User: Which surface of Thioesterase-3, from Chitinibacteraceae, does this 91-residue minibinder cover?

Target: MPFRTEIKVRGYHLDLYGHVNNARYLEFLEEARWGMMESHGDLEWFMQRQYALVVSRIDIRYKRPATMGDLLVVETRSGAMGERHVIVEQRIVRADNGKVVAEADVTVAVIHADVQGALPMQGDIAERFQLLAGE

Starting binder: GKKEELKALAREFQEFLAEFQAAAENLFARNSSASGNGTYVKIEFEFDEDDEDSILWALSMMSEILGSNGLQFGEEEYDYFIYEFRKILKQ

Expert: It covers an exposed strand, target V55 to Y62, and a neighbouring patch of loops and helix around target D15, N21 and N22. The binder's strand pairs with the target's through backbone hydrogen bonds, while its second helix lies across the patch. All structures and binding changes here are computed predictions, not laboratory measurements.

User: How does E4D/Y40F rank against the starting binder?

Expert: The start is predicted to bind more strongly and remains the current lead. Binder position 4 has no stable target contact, and F40 keeps the tyrosine's contacts with target S56, R57 and I58. Binder E46 switches its salt bridge from target K63 to R61, which binder E44 also engages. These contacts don't clearly explain the loss.

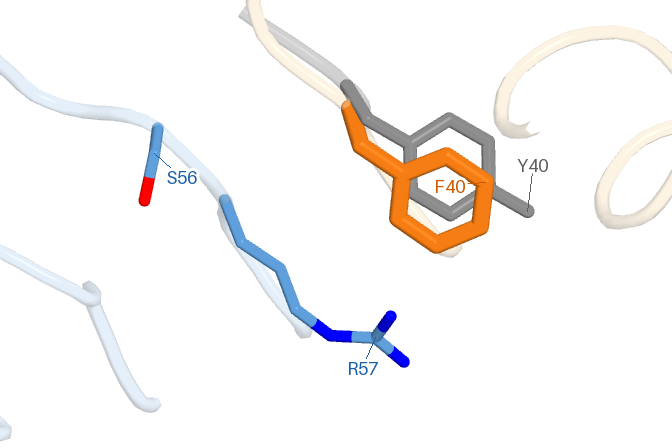
Y40F beside target S56 and R57, with the old side chain gray, the new one orange and target residues blue. Throughout, dashed lines are the polar contacts of just the one model drawn; the discussion ignores those that don't recur across predictions.

User: Would I43S/I65T lose grip on the target?

Expert: No, its modelled grip tightens, making it the current lead. Binder T65 hydrogen bonds to target N22, which isoleucine only rested against, while S43 largely withdraws from target I60 and Y62. A hydroxyl plausibly suits the asparagine's polar amide, but neither edit is tested alone.

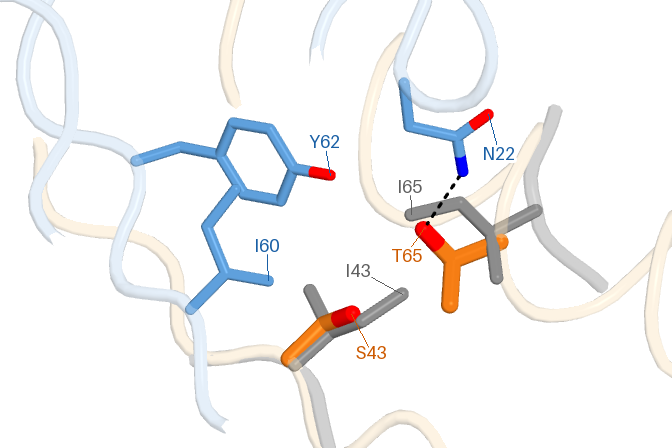
I43S/I65T with target N22, I60 and Y62.

User: Does E64Q bring stronger binding?

Expert: No, predicted binding matches the current lead, which stays. Glutamine replaces a negative charge near target D15 with a hydrogen bond to it, and also reaches target N21 and the N22 backbone. The chemistry looks favorable, yet brings no evident gain here.

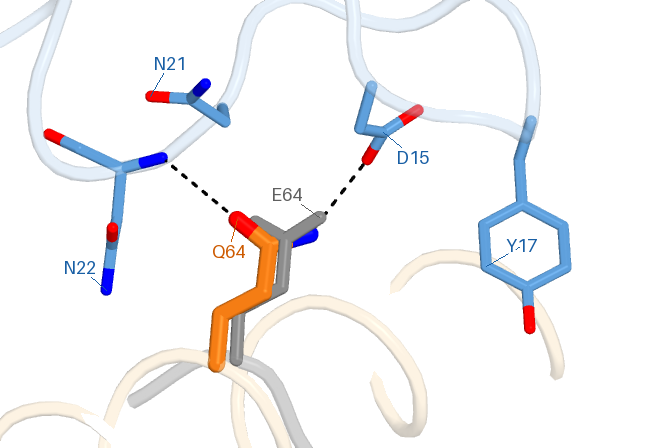
E64Q with target D15, Y17, N21 and N22.

User: Which binds more strongly, E25D/V41I/K42D or the current lead?

Expert: The current lead, by prediction. Binder D25 keeps the salt bridge to target R57. Binder D42 gains one there too, but sits near the negative target D59, exchanging one repulsion for another. Binder I41 only grazes target L26, where valine fitted closely. Either of those last two edits could be responsible.

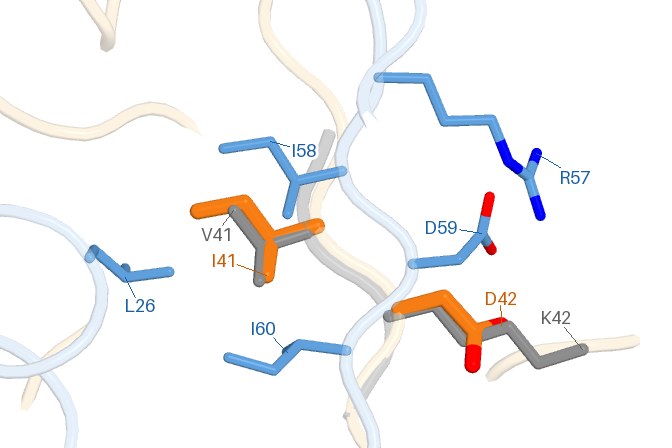
V41I/K42D with target L26, R57, I58, D59 and I60.

User: Would F45N/M61Q/E64Y loosen the grip?

Expert: Yes, the predicted loss is large. No reliable bound arrangement emerges, so the new contacts are unknown. In the current lead, binder F45 and M61 both lie against target Y62, and M61 also meets target N21, N22 and Y25. Making both polar may dismantle a hydrophobic cluster, though E64Y could contribute.

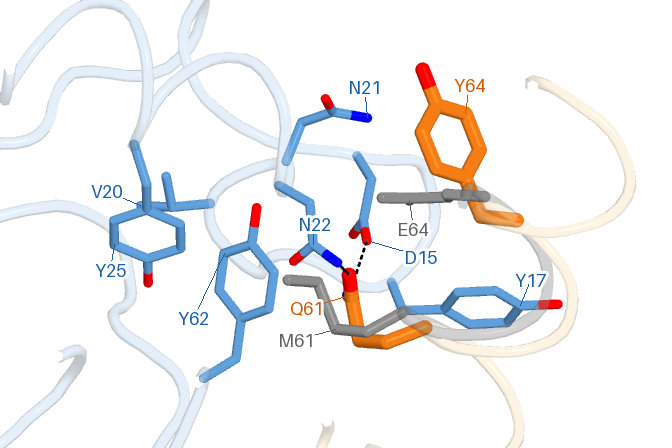
M61Q/E64Y with target residues including D15, N22, Y25 and Y62.

User: Does Y40F alone strengthen binding?

Expert: Yes, stronger binding is predicted, and this becomes the current lead. Binder F40 retains the backbone bonds to target S56 and I58 and still leans on R57, so the contacts don't explain why removing the hydroxyl helps. The earlier loss with E4D/Y40F may reflect E4D or the different background.

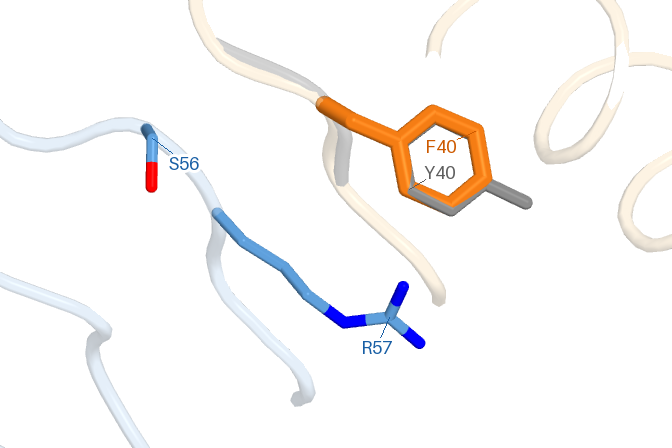
Y40F beside target S56 and R57.

User: Where does F45A/E64F rank?

Expert: Below the current lead in predicted binding. Binder A45 scarcely reaches target Y62. Binder F64 lies against target N22 and A23 but gives up a hydrogen bond to the N22 backbone, and binder T65 loses its bond to N22 as well. Both reduced packing and lost polar contacts may matter.

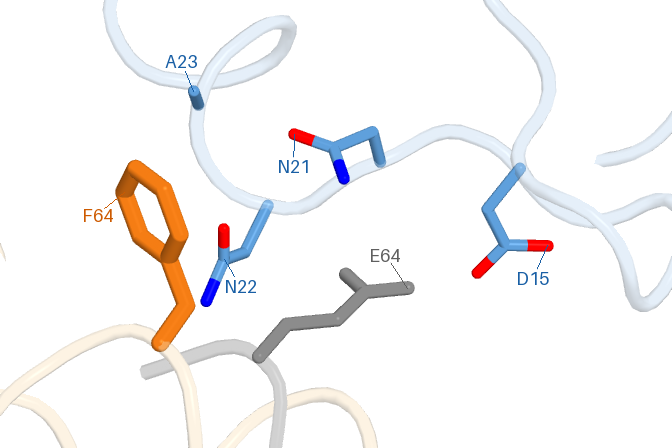
E64F with target D15, N21, N22 and A23.

User: If E25A/M61L/E64S were made, would it lose grip?

Expert: Yes, its grip is expected to loosen. Binder A25 cannot form the salt bridge to target R57, and L61 keeps target N22 and Y62 but loses N21 and Y25. Binder S64 hydrogen bonds to target N21 and N22, apparently without making up the difference.

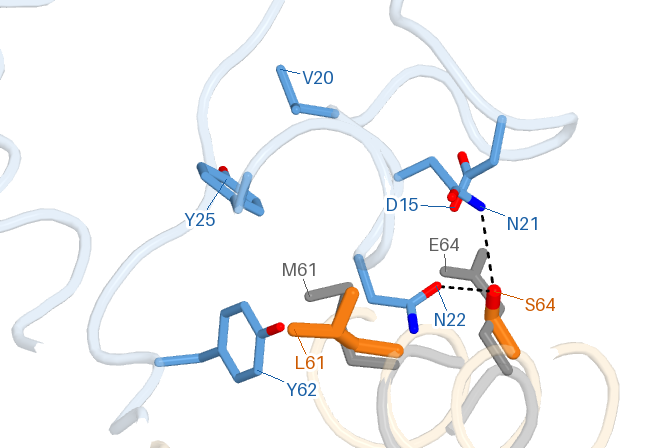
M61L/E64S with target residues including N21, N22, Y25 and Y62.

User: Does F28V/F40W/E44V bind more strongly?

Expert: No, computed binding weakens. Binder W40 and V44 preserve the strand pairing and their respective contacts with target R57 and R61. Binder position 28 loses a faint touch on target S56, and binder E64 lets go of target N21 and N22. Valine also removes a negative charge near R61, but no single cause stands out.

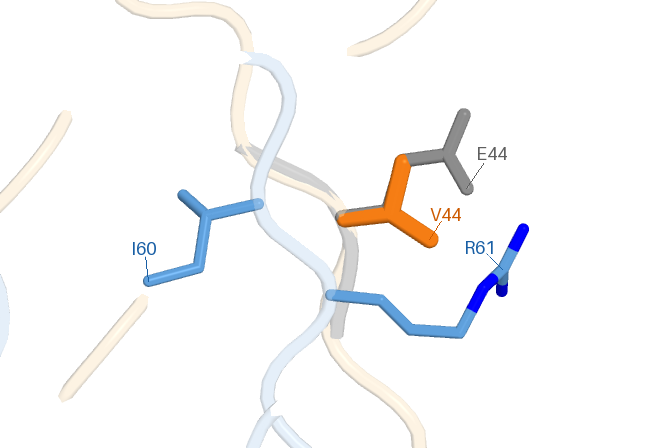
E44V beside target I60 and R61.

User: How does F45V/E64Q/T65A compare with the current lead?

Expert: It appears stronger in the predictions and becomes the current lead. Binder V45 still reaches target Y62, while Q64 hydrogen bonds to target D15 and the N22 backbone. Binder A65 gives up threonine's bond to N22, so that bond seems dispensable here. Since E64Q alone was neutral earlier, the gain may come from the other edits or the combination.

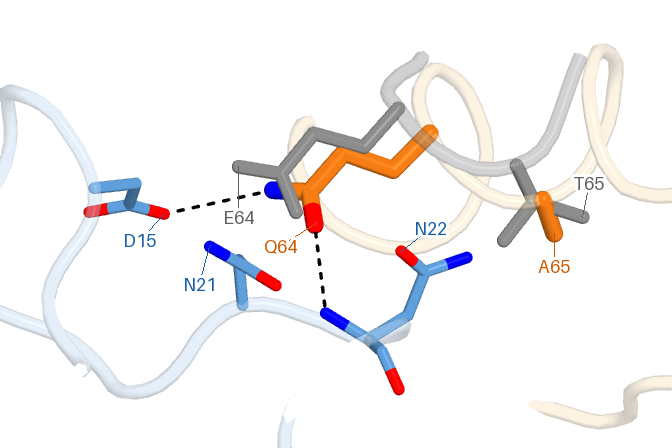
E64Q/T65A with target D15, N21 and N22.

User: Would K42H/L56I/E76P lose grip?

Expert: No, its modelled grip stays the same, and the current lead is retained. Binder H42, probably mostly uncharged, removes lysine's positive charge beside target R57 and keeps the backbone bonds to target I58 and I60. Binder positions 56 and 76 make no lasting target contact.

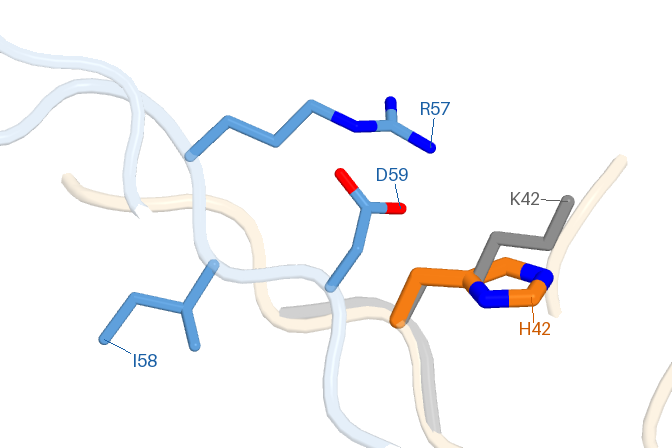
K42H with target R57, I58 and D59.

User: Does K42H/M61I improve binding?

Expert: No, predicted binding is level, so neither edit is kept. Binder H42 again avoids the charge conflict. Binder I61 holds target N22 and Y62 but loses Y25, and binder F40 slips off target R57. Those losses are apparently tolerated or offset.

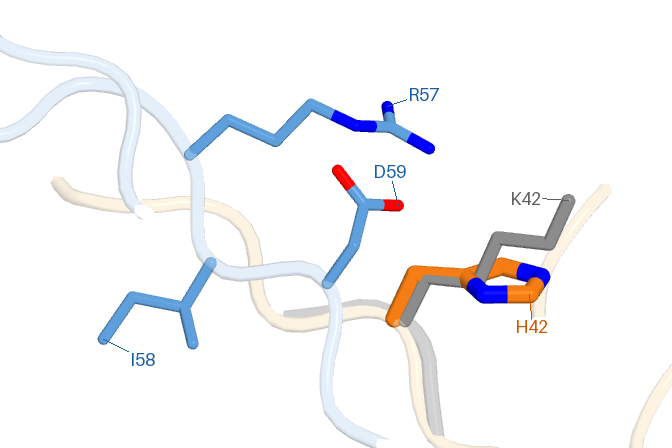
K42H beside target R57, I58 and D59.

User: Which is stronger, V41A/S43T/V45W or the current lead?

Expert: The current lead, by a wide predicted margin. Binder A41 loses target L26, although T43 gains packing against target I60 and Y62, and W45 hydrogen bonds to target N22. Alanine may leave a cavity, or tryptophan may crowd the interface. Added contacts alone don't ensure a better design.

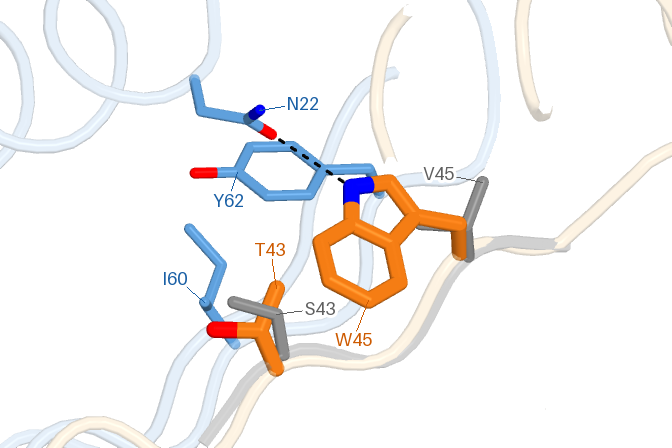
S43T/V45W with target N22, I60 and Y62.

User: Would V41I/E46Q/A65R loosen the hold?

Expert: Yes, a looser hold is predicted. Binder I41 again only skims target L26, while Q46 keeps its contacts with target Y62 and K63. Binder R65 settles against target N22 as binder Q64 loses packing there and M61 loses target Y25, suggesting that arginine displaces its neighbours.

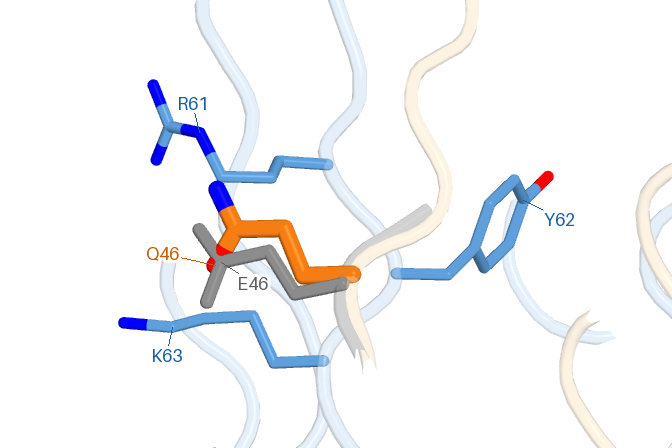
E46Q with target R61, Y62 and K63.

User: Does S33G/K42H bring stronger binding?

Expert: No, computed binding matches the current lead, which stays. Binder position 33 has no persistent target contact, and H42 keeps the strand pairing. Easing repulsion with target R57 seems insufficient here.

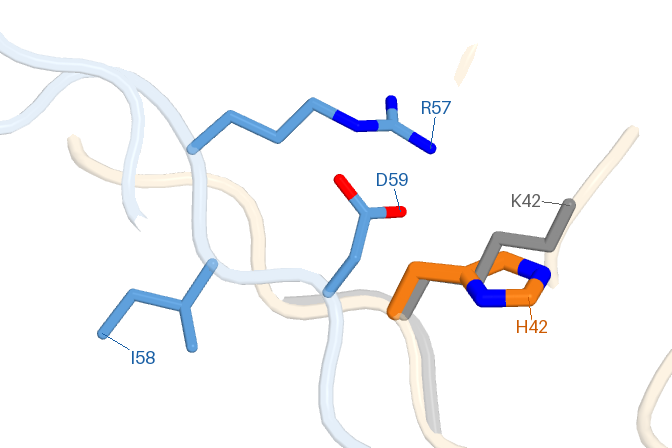
K42H alongside target R57, I58 and D59.

User: How does K42H/L56I/G67E rank?

Expert: It is predicted to bind more strongly and becomes the current lead. Binder H42 behaves as before, and neither I56 nor E67 steadily contacts the target. Binder S60 regains target Y17, but it also did so in the neutral K42H/L56I/E76P design. That comparison points to adding G67E or omitting E76P, for reasons the contacts don't reveal.

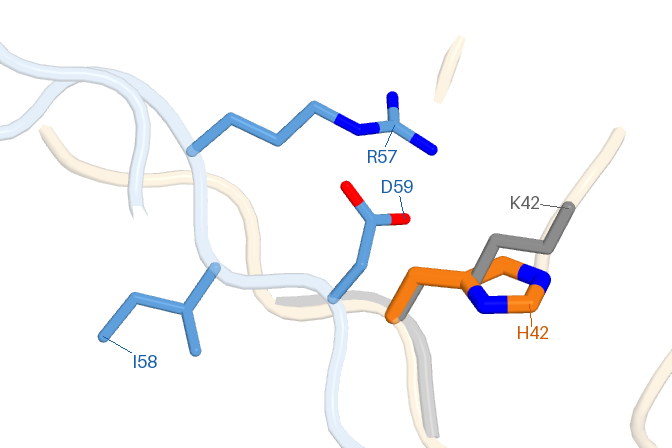
K42H near target R57, I58 and D59.

User: Would S43V/E77R lose grip?

Expert: No, its expected grip is unchanged, and the current lead stays. Binder V43 fits against target I60 and Y62 more fully than serine, while R77 makes no stable target contact. The extra hydrophobic contact brings no apparent benefit in this pairing.

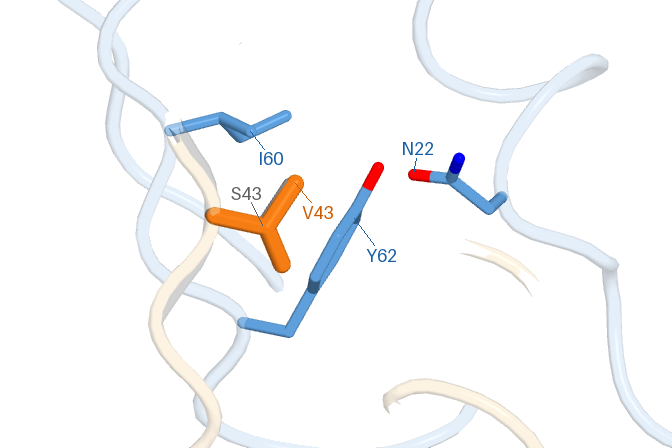
S43V with target N22, I60 and Y62.

User: Which design is best overall?

Expert: The current lead, carrying Y40F/K42H/I43S/F45V/L56I/E64Q/I65A/G67E relative to the start. It is predicted to bind far better than the starting binder, with a confidently modelled interface.

Final binder: GKKEELKALAREFQEFLAEFQAAAENLFARNSSASGNGTFVHSEVEFDEDDEDSIIWALSMMSQALESNGLQFGEEEYDYFIYEFRKILKQ

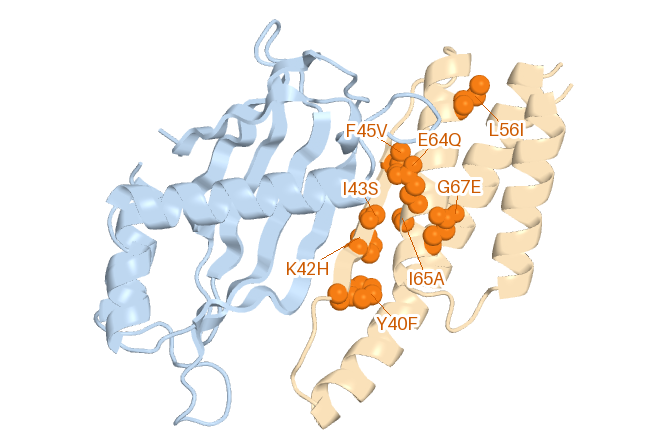
The final complex, with the target pale blue, the binder pale orange and side chains that differ from the start as orange spheres.

User: What does this target want from a binder?

Expert: The predictions favor a strand whose positions 40, 42, 44 and 46 pair with the backbone of target S56 to Y62, preceded by binder T39 at target V55. On the binder, they favor phenylalanine at 40, valine at 41 against target L26, and a moderate hydrophobic side chain at 45 against target Y62. Histidine suits 42, and serine suffices at 43. Binder E25 and E46 supply acidic partners for target R57 and R61.

On the binder's helix, W57, which was never varied, covers target H19 and Y62 to P65, and S60 meets target Y17. The favored design has a hydrophobic residue at 61, glutamine at 64 to bond with target D15 and N22, and a small residue at 65.

The predictions disfavor designs that make binder 45 and 61 polar together, put alanine or tryptophan at 45, replace V41, or place an aromatic at 64 or arginine at 65. Each warning comes from combined edits, so individual blame remains uncertain.